Mutating a minibinder against a molybdopterin synthase sulfur carrier subunit

The target is the molybdopterin synthase sulfur carrier subunit from Pirellulaceae.

Target sequence: MRPCPACEAGVFMAILFIPAQWRDLTAQQTKVEIDATSLREAITELDRRFPGIHTRLFENDVVRPSIQISVDGSLNARNLRTPLSANSEVHFLPAIGGG

Starting binder: PSELDNMSPADIDELVQTIYYIFLKRLKKENGGRVSDSMIRAMKHEAAAFIERNYPGRFLRAFKRKFGVQ

Co-folded model of the target and the binder:
Amino acid sequence: MRPCPACEAGVFMAILFIPAQWRDLTAQQTKVEIDATSLREAITELDRRFPGIHTRLFENDVVRPSIQISVDGSLNARNLRTPLSANSEVHFLPAIGGG
Amino acid sequence: PSELDNMSPADIDELVQTIYYIFLKRLKKENGGRVSDSMIRAMKHEAAAFIERNYPGRFLRAFKRKFGVQ
């Protein structure tokens, strides 16, 4: 069996939807596909590709209270170990925040 | 004070549409894809309540205008 070297056959890409407020950092991309199996892994890779994302999302290594995260329809996904699967959809929602 | 203050009307529409989509996706997942008109109406009320709790009033107005919630 000769797997294609350029193939990630059955691509396990999570789709991270970029809020309008961060699009200056992502060259106006509205979504980014990232090969990741956890929320932390996806965010780490997003920041690696687009420096500045970590600062927008975190305060002192904790997700800012003013940011809501949705993973596949589940709001308040603040546990960075949240698993992601192929075609998982992650949304970052700025909000008023709780303090 | 926040990133919300810099949002254009189009950005606000996009955000409330995204929230609607998130709630709809959850509703469909919880019900095996079977979704009635009454379930959608209840979901819209739930999404509106979420917006009211977490966003300035103009976001709720945009949501109600776009999705027909009273």

All structures and outcomes here are computed by a structural model, so they are plausible predictions rather than measurements.

1. Q: What does Leu4Met/Lys25Asn do to the starting binder, our first baseline?

A: The modelled interaction gets weaker. In helix 1, Met4 keeps leucine's packing against target Pro94 and Ile96 but loses Ala95. In helix 2, neutral Asn25 replaces lysine's salt bridges to target Asp72 and Glu89 with a hydrogen bond to Glu89, probably a poorer match for this acidic patch.

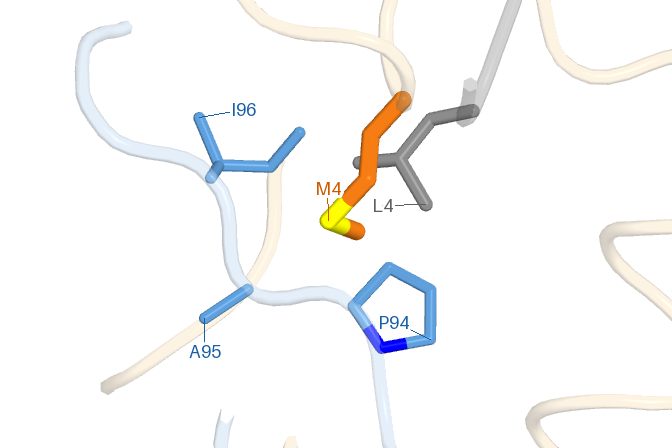
Leu4Met beside target Pro94, Ala95 and Ile96, with the old side chain gray, the new one orange and target residues blue. Here and below, any dashes link polar atoms that lie close in one sampled model; some don't hold up in repeat predictions, and the text doesn't count them.

2. Q: How does Leu15Val/Ile22Thr/Asn54Val fare?

A: It scores far below the baseline. Ile22, in helix 2, nestles among target Ser70, Gly73, Leu75, His91 and Leu93; the smaller, polar threonine reaches only Gly73 and Leu75. Val54, in helix 3, loses asparagine's hydrogen bond to target Gln68. Val15's packing on target Pro94 apparently cannot compensate.

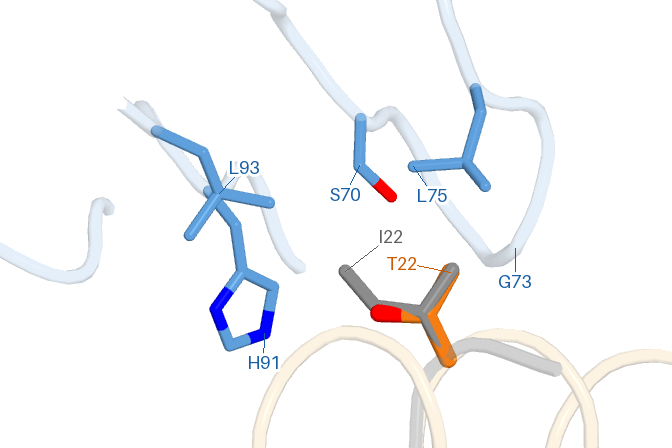
Ile22Thr with target Ser70, Gly73, Leu75, His91 and Leu93.

3. Q: What follows from Leu4Thr/Glu14Ala?

A: Computed binding goes down. Thr4 lets go of the target's nonpolar stretch from Pro94 to Ile96, and Ala14 cannot form glutamate's salt bridge with target Arg23. Either loss could be responsible.

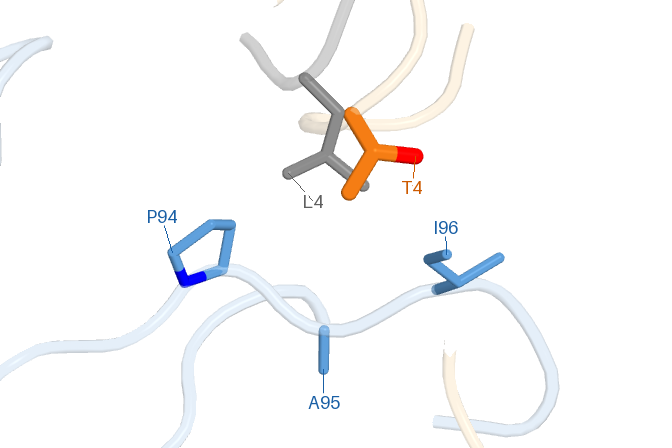
Leu4Thr near target Pro94, Ala95 and Ile96.

4. Q: What about Leu15Met/Tyr20His, both in helix 2?

A: This variant is expected to be a stronger binder and becomes the baseline. Like leucine, Met15 only grazes target Leu93 and Pro94, though it also brushes Gln21. Neither residue at binder position 20 makes steady contact, so the contacts do little to explain the gain.

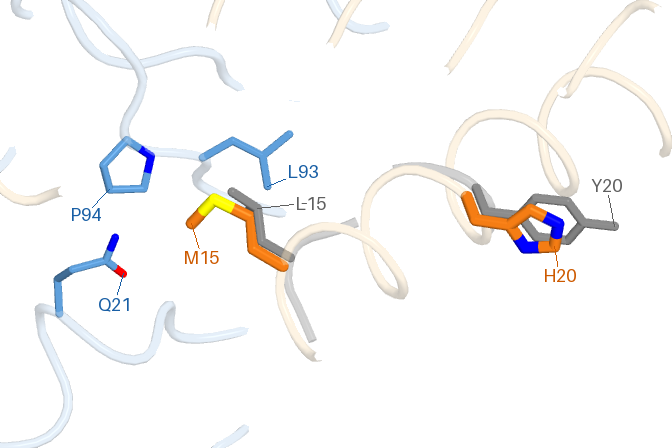
Leu15Met/Tyr20His with target Gln21, Leu93 and Pro94.

5. Q: How does Tyr21Arg/Phe50Gly compare?

A: The modelled interaction gets much weaker. Binder Tyr21 lies against target His91 and hydrogen-bonds to Glu89; arginine, despite its complementary charge, merely skims His91. Gly50 gives up phenylalanine's packing on target Gln68 and Leu75, and may also destabilize helix 3.

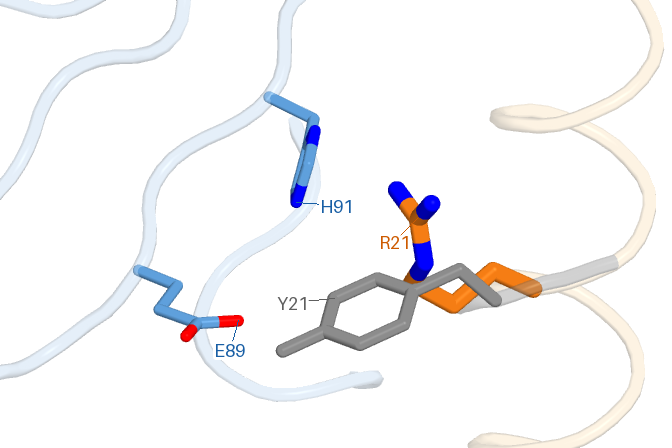
Tyr21Arg beside target Glu89 and His91.

6. Q: What is the effect of Leu4Asp/Phe50Leu?

A: The pair is expected to hurt. Charged Asp4 hardly meets target Ile96, where leucine packed, and Leu50 only brushes target Gln68 and Leu75. Both sites seem to want more nonpolar surface than these replacements offer.

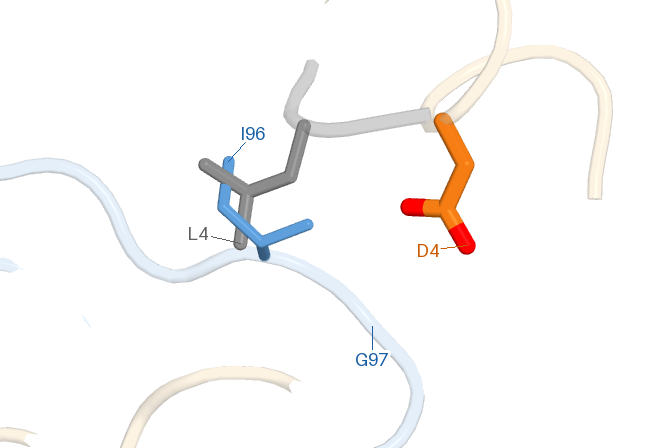
Leu4Asp near target Ile96 and Gly97, with the old binder laid onto the new pose.

7. Q: Where does Thr18Glu/His20Tyr land?

A: It scores below the baseline. Glu18, in helix 2, keeps threonine's contact with target His91 and adds Leu93, while the restored Tyr20 makes no steady contact. A charge against leucine may be costly, or undoing the earlier histidine mutation may matter.

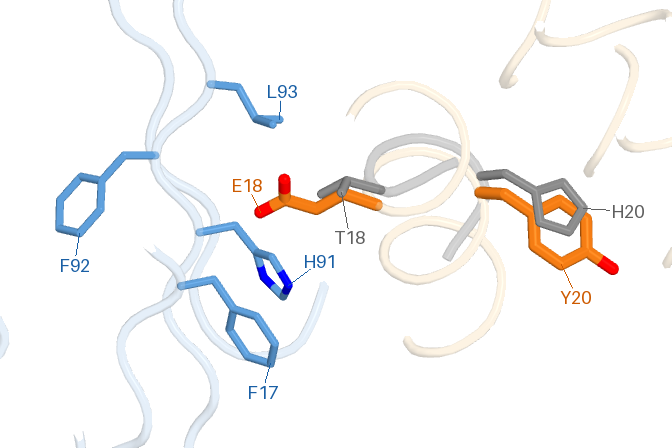
Thr18Glu/His20Tyr with target Phe17, His91, Phe92 and Leu93.

8. Q: What happens with Leu4Phe/Tyr55Met?

A: Computed binding drops. The bulkier Phe4 shifts from target Ala95 and Ile96 to Gln21, Leu93 and Pro94. In the loop after helix 3, Met55 still touches target Pro94 but lacks tyrosine's hydrogen bond to that backbone and its packing on Ala95. Hydrophobicity alone appears insufficient here.

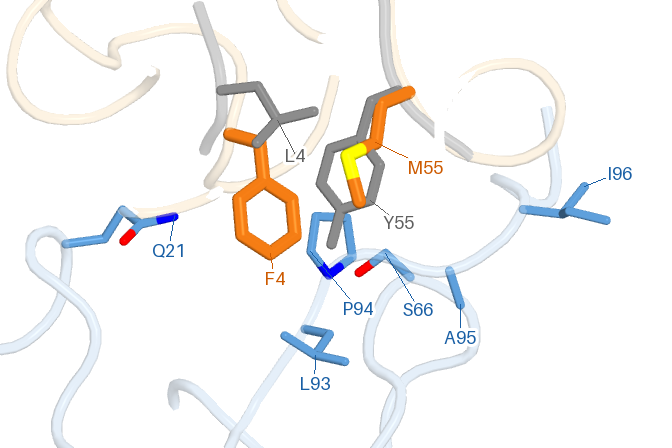
Leu4Phe/Tyr55Met with target Gln21 and the stretch from Leu93 to Ile96.

9. Q: And Glu3Asp/Tyr55Ala?

A: A weaker binder is expected. The shorter Asp3, in helix 1, no longer rests on target Gln21. Ala55 forfeits tyrosine's hold on target Pro94 and Ala95, and the backbone hydrogen bond between binder Asn54 and target Ile96 also disappears, suggesting that this region loosens.

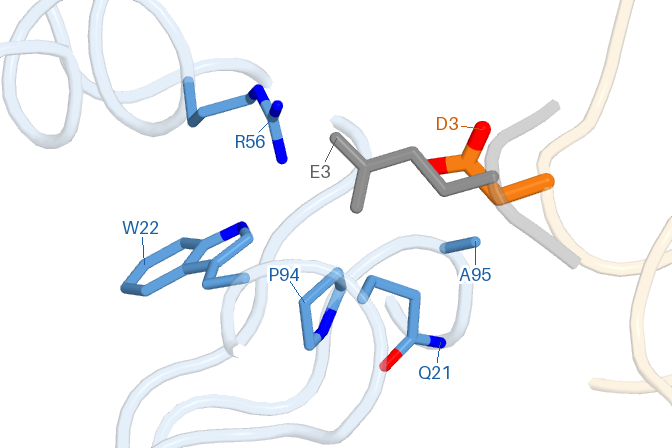
Glu3Asp with nearby target residues, including Gln21 and Pro94.

10. Q: What does Glu3Asp/Asp11Lys/Asn54Ile do?

A: The modelled interaction weakens. Asp3 scarcely reaches target Gln21, while Lys11, in helix 2, packs on target Ala20 as aspartate did. Ile54 touches target Ala95 but loses the backbone hydrogen bond to Ile96, perhaps because its branched side chain shifts the main chain.

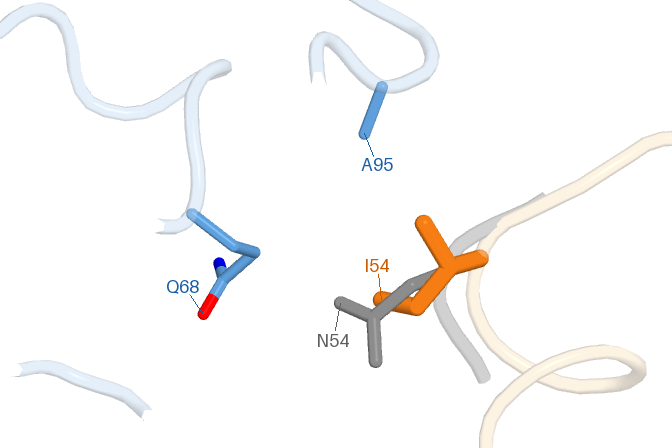
Asn54Ile beside target Gln68 and Ala95.

11. Q: How does Asp11His/Ile19Asp/Pro56Asp perform?

A: It scores far below the baseline, and the model cannot place it reliably on the target. In the baseline, Asp11 contacts target Ala20, Ile19 in helix 2 contacts Leu93, and the loop's Pro56 contacts Ile96. Putting charges against those last two hydrophobic partners is a plausible cause.

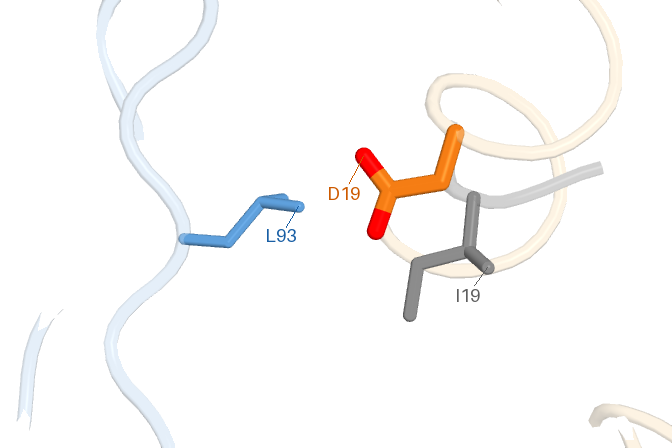
Ile19Asp near target Leu93, with the variant laid onto the earlier design's pose.

12. Q: What comes of Ile19Arg/Phe23Met?

A: Computed binding falls sharply, again without a trustworthy pose. Binder Ile19 and Phe23, a helical turn apart, cover target Leu93 and Leu75 in the baseline. Position 19 may reject either charge, though Phe23Met could share the blame.

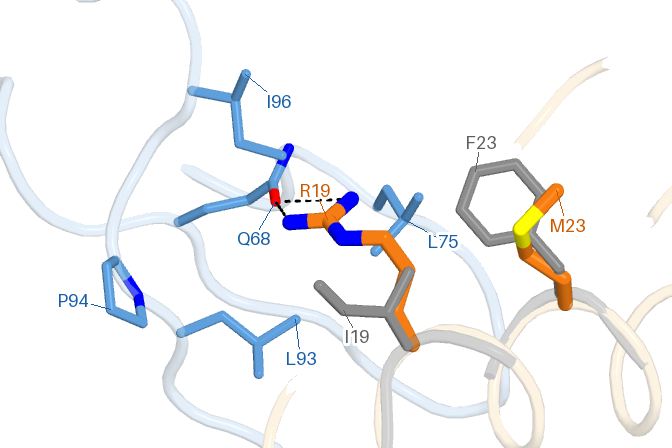
Ile19Arg/Phe23Met with target Gln68, Leu75, Leu93, Pro94 and Ile96.

13. Q: What is the outcome of Met15Ile/Asn54Phe/Pro56Phe?

A: It scores about level with the baseline, which stays. Ile15 packs on target Pro94, which methionine only grazed. Phe54 preserves the backbone hydrogen bond to target Ile96, which needs no polar side chain, and Phe56 takes over proline's nonpolar contact with Ile96.

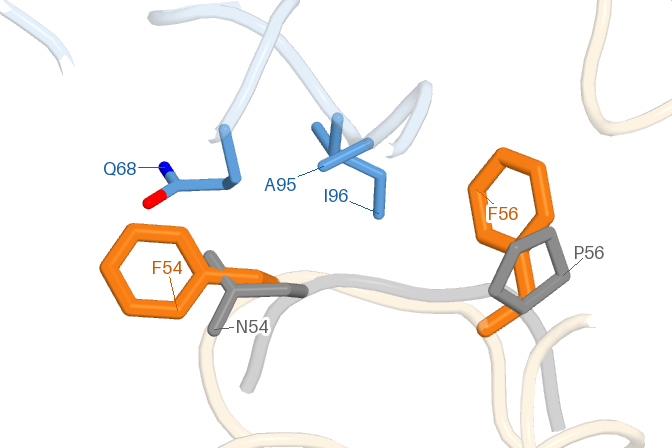
Asn54Phe/Pro56Phe with target Gln68, Ala95 and Ile96.

14. Q: How about Ile22Phe/Phe23Met?

A: This is expected to be a much weaker binder. Phe22 keeps most of isoleucine's neighbors but loses target His91, and Met23 largely withdraws from target Leu75. Together with the threonine variant, this hints that position 22 needs isoleucine's shape, although neither mutation is tested alone.

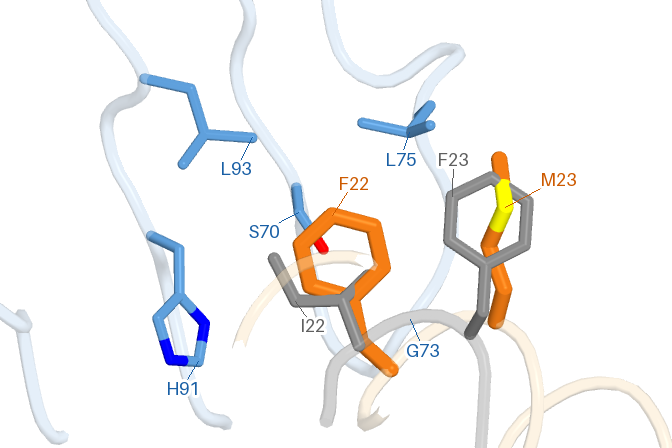
Ile22Phe/Phe23Met with target Ser70, Gly73, Leu75, His91 and Leu93.

15. Q: What results from Ser2Asn/Asp5Tyr/Pro9Asp?

A: Computed binding goes up, and all three mutations enter the baseline. Tyr5, in helix 1, lightly touches target Ile96, where aspartate had no steady contact. Positions 2 and 9 stay clear of the target, and binder Met7 loses its contact with target Gln21. These small shifts leave the gain largely unexplained.

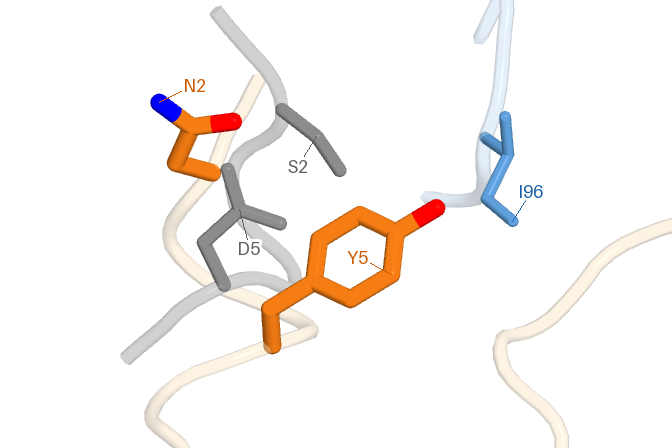
Ser2Asn/Asp5Tyr near target Ile96.

16. Q: What does Tyr5Trp/Lys25Ala bring?

A: The combination is expected to hurt. Trp5 packs more fully on target Ile96, but Ala25 abandons the salt bridges to target Asp72 and Glu89. As in the first variant, losing the positive charge is the likely cost.

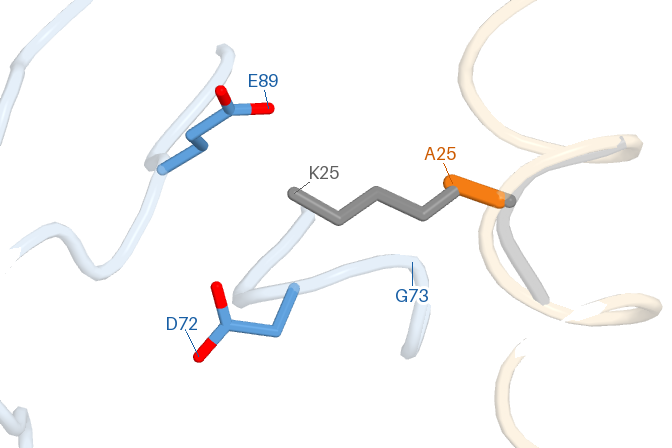
Lys25Ala beside target Asp72, Gly73 and Glu89.

17. Q: How does Glu14Asp/Ile19Val/Asn54Thr compare?

A: It scores below the baseline. Asp14 retains the salt bridge to target Arg23, and Thr54 keeps the backbone bond to target Ile96 while adding contact with Ala95. However, the smaller Val19 hardly reaches target Leu93, and binder Phe50 loses target Gln68, so thinner packing may be responsible.

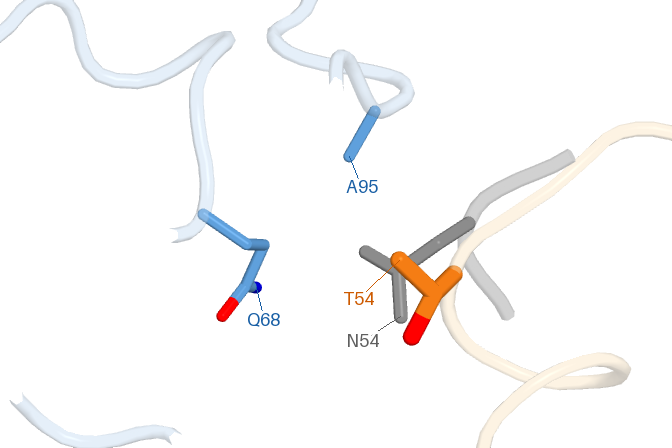
Asn54Thr with target Gln68 and Ala95.

18. Q: What happens with Lys25Glu/Tyr55Ile?

A: The modelled interaction gets far weaker. Glu25 loses lysine's salt bridges and is probably repelled by target Asp72 and Glu89. Ile55 still packs on target Ala95 but loses both tyrosine's packing and its hydrogen bond at Pro94.

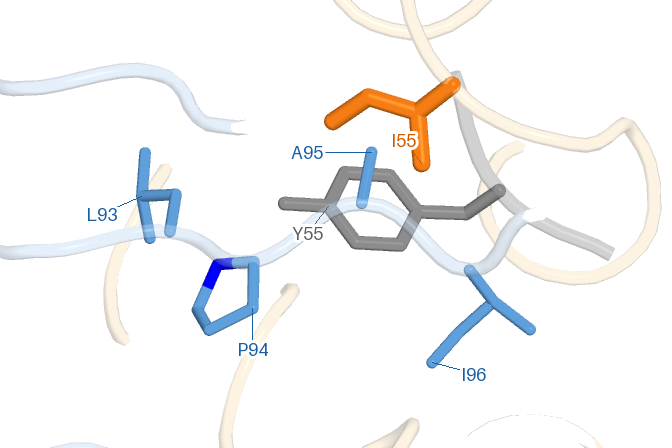
Tyr55Ile with target Leu93, Pro94, Ala95 and Ile96.

19. Q: What is the effect of Val16Ile/Arg26Gly, both in helix 2?

A: The pair is expected to help and joins the baseline. Position 16 makes no steady target contact before or after, and Gly26 only skims target Gly73, where arginine packed. Binder Asn54 gains contact with target Ala95, while Lys25 loses its salt bridge to Asp72 but keeps the one to Glu89. The contacts offer no clear explanation.

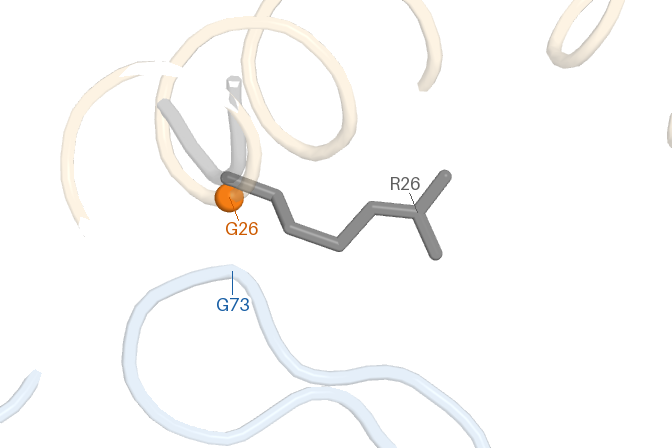
Arg26Gly beside target Gly73.

That variant is the best overall, carrying Ser2Asn/Asp5Tyr/Pro9Asp/Leu15Met/Val16Ile/Tyr20His/Arg26Gly. Its interface is confidently modelled, and it is expected to bind far more strongly than the starting design.

Final binder: PNELYNMSDADIDEMIQTIHYIFLKGLKKENGGRVSDSMIRAMKHEAAAFIERNYPGRFLRAFKRKFGVQ

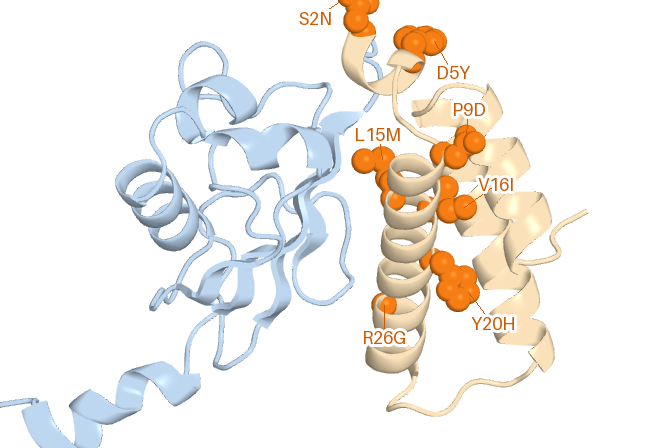
The final complex, with the target pale blue, the binder pale orange and side chains that differ from the start as orange spheres.

Mutations always come in groups here, so the needs of individual positions are inferences. The predictions favor a closely fitted nonpolar center: binder Ile22 among target Ser70, Gly73, Leu75, His91 and Leu93, Ile19 on Leu93, and the rings of Phe23 and Phe50 against Leu75. Beside it, they favor Tyr21 on target His91 and Glu89, positive Lys25 by Glu89 and Asp72, and an acid at position 14 for target Arg23.

Along target Pro94 to Ile96, they favor binder Leu4, Tyr55 with its hydrogen bond, proline or phenylalanine at 56, and an intact backbone bond from position 54. They disfavor charges at binder positions 4, 18 and 19, a neutral or acidic residue at 25, and replacing Ile22 or the interface aromatics. The predicted gains come from variants that leave these anchors in place and change residues at the edge of the interface or outside it.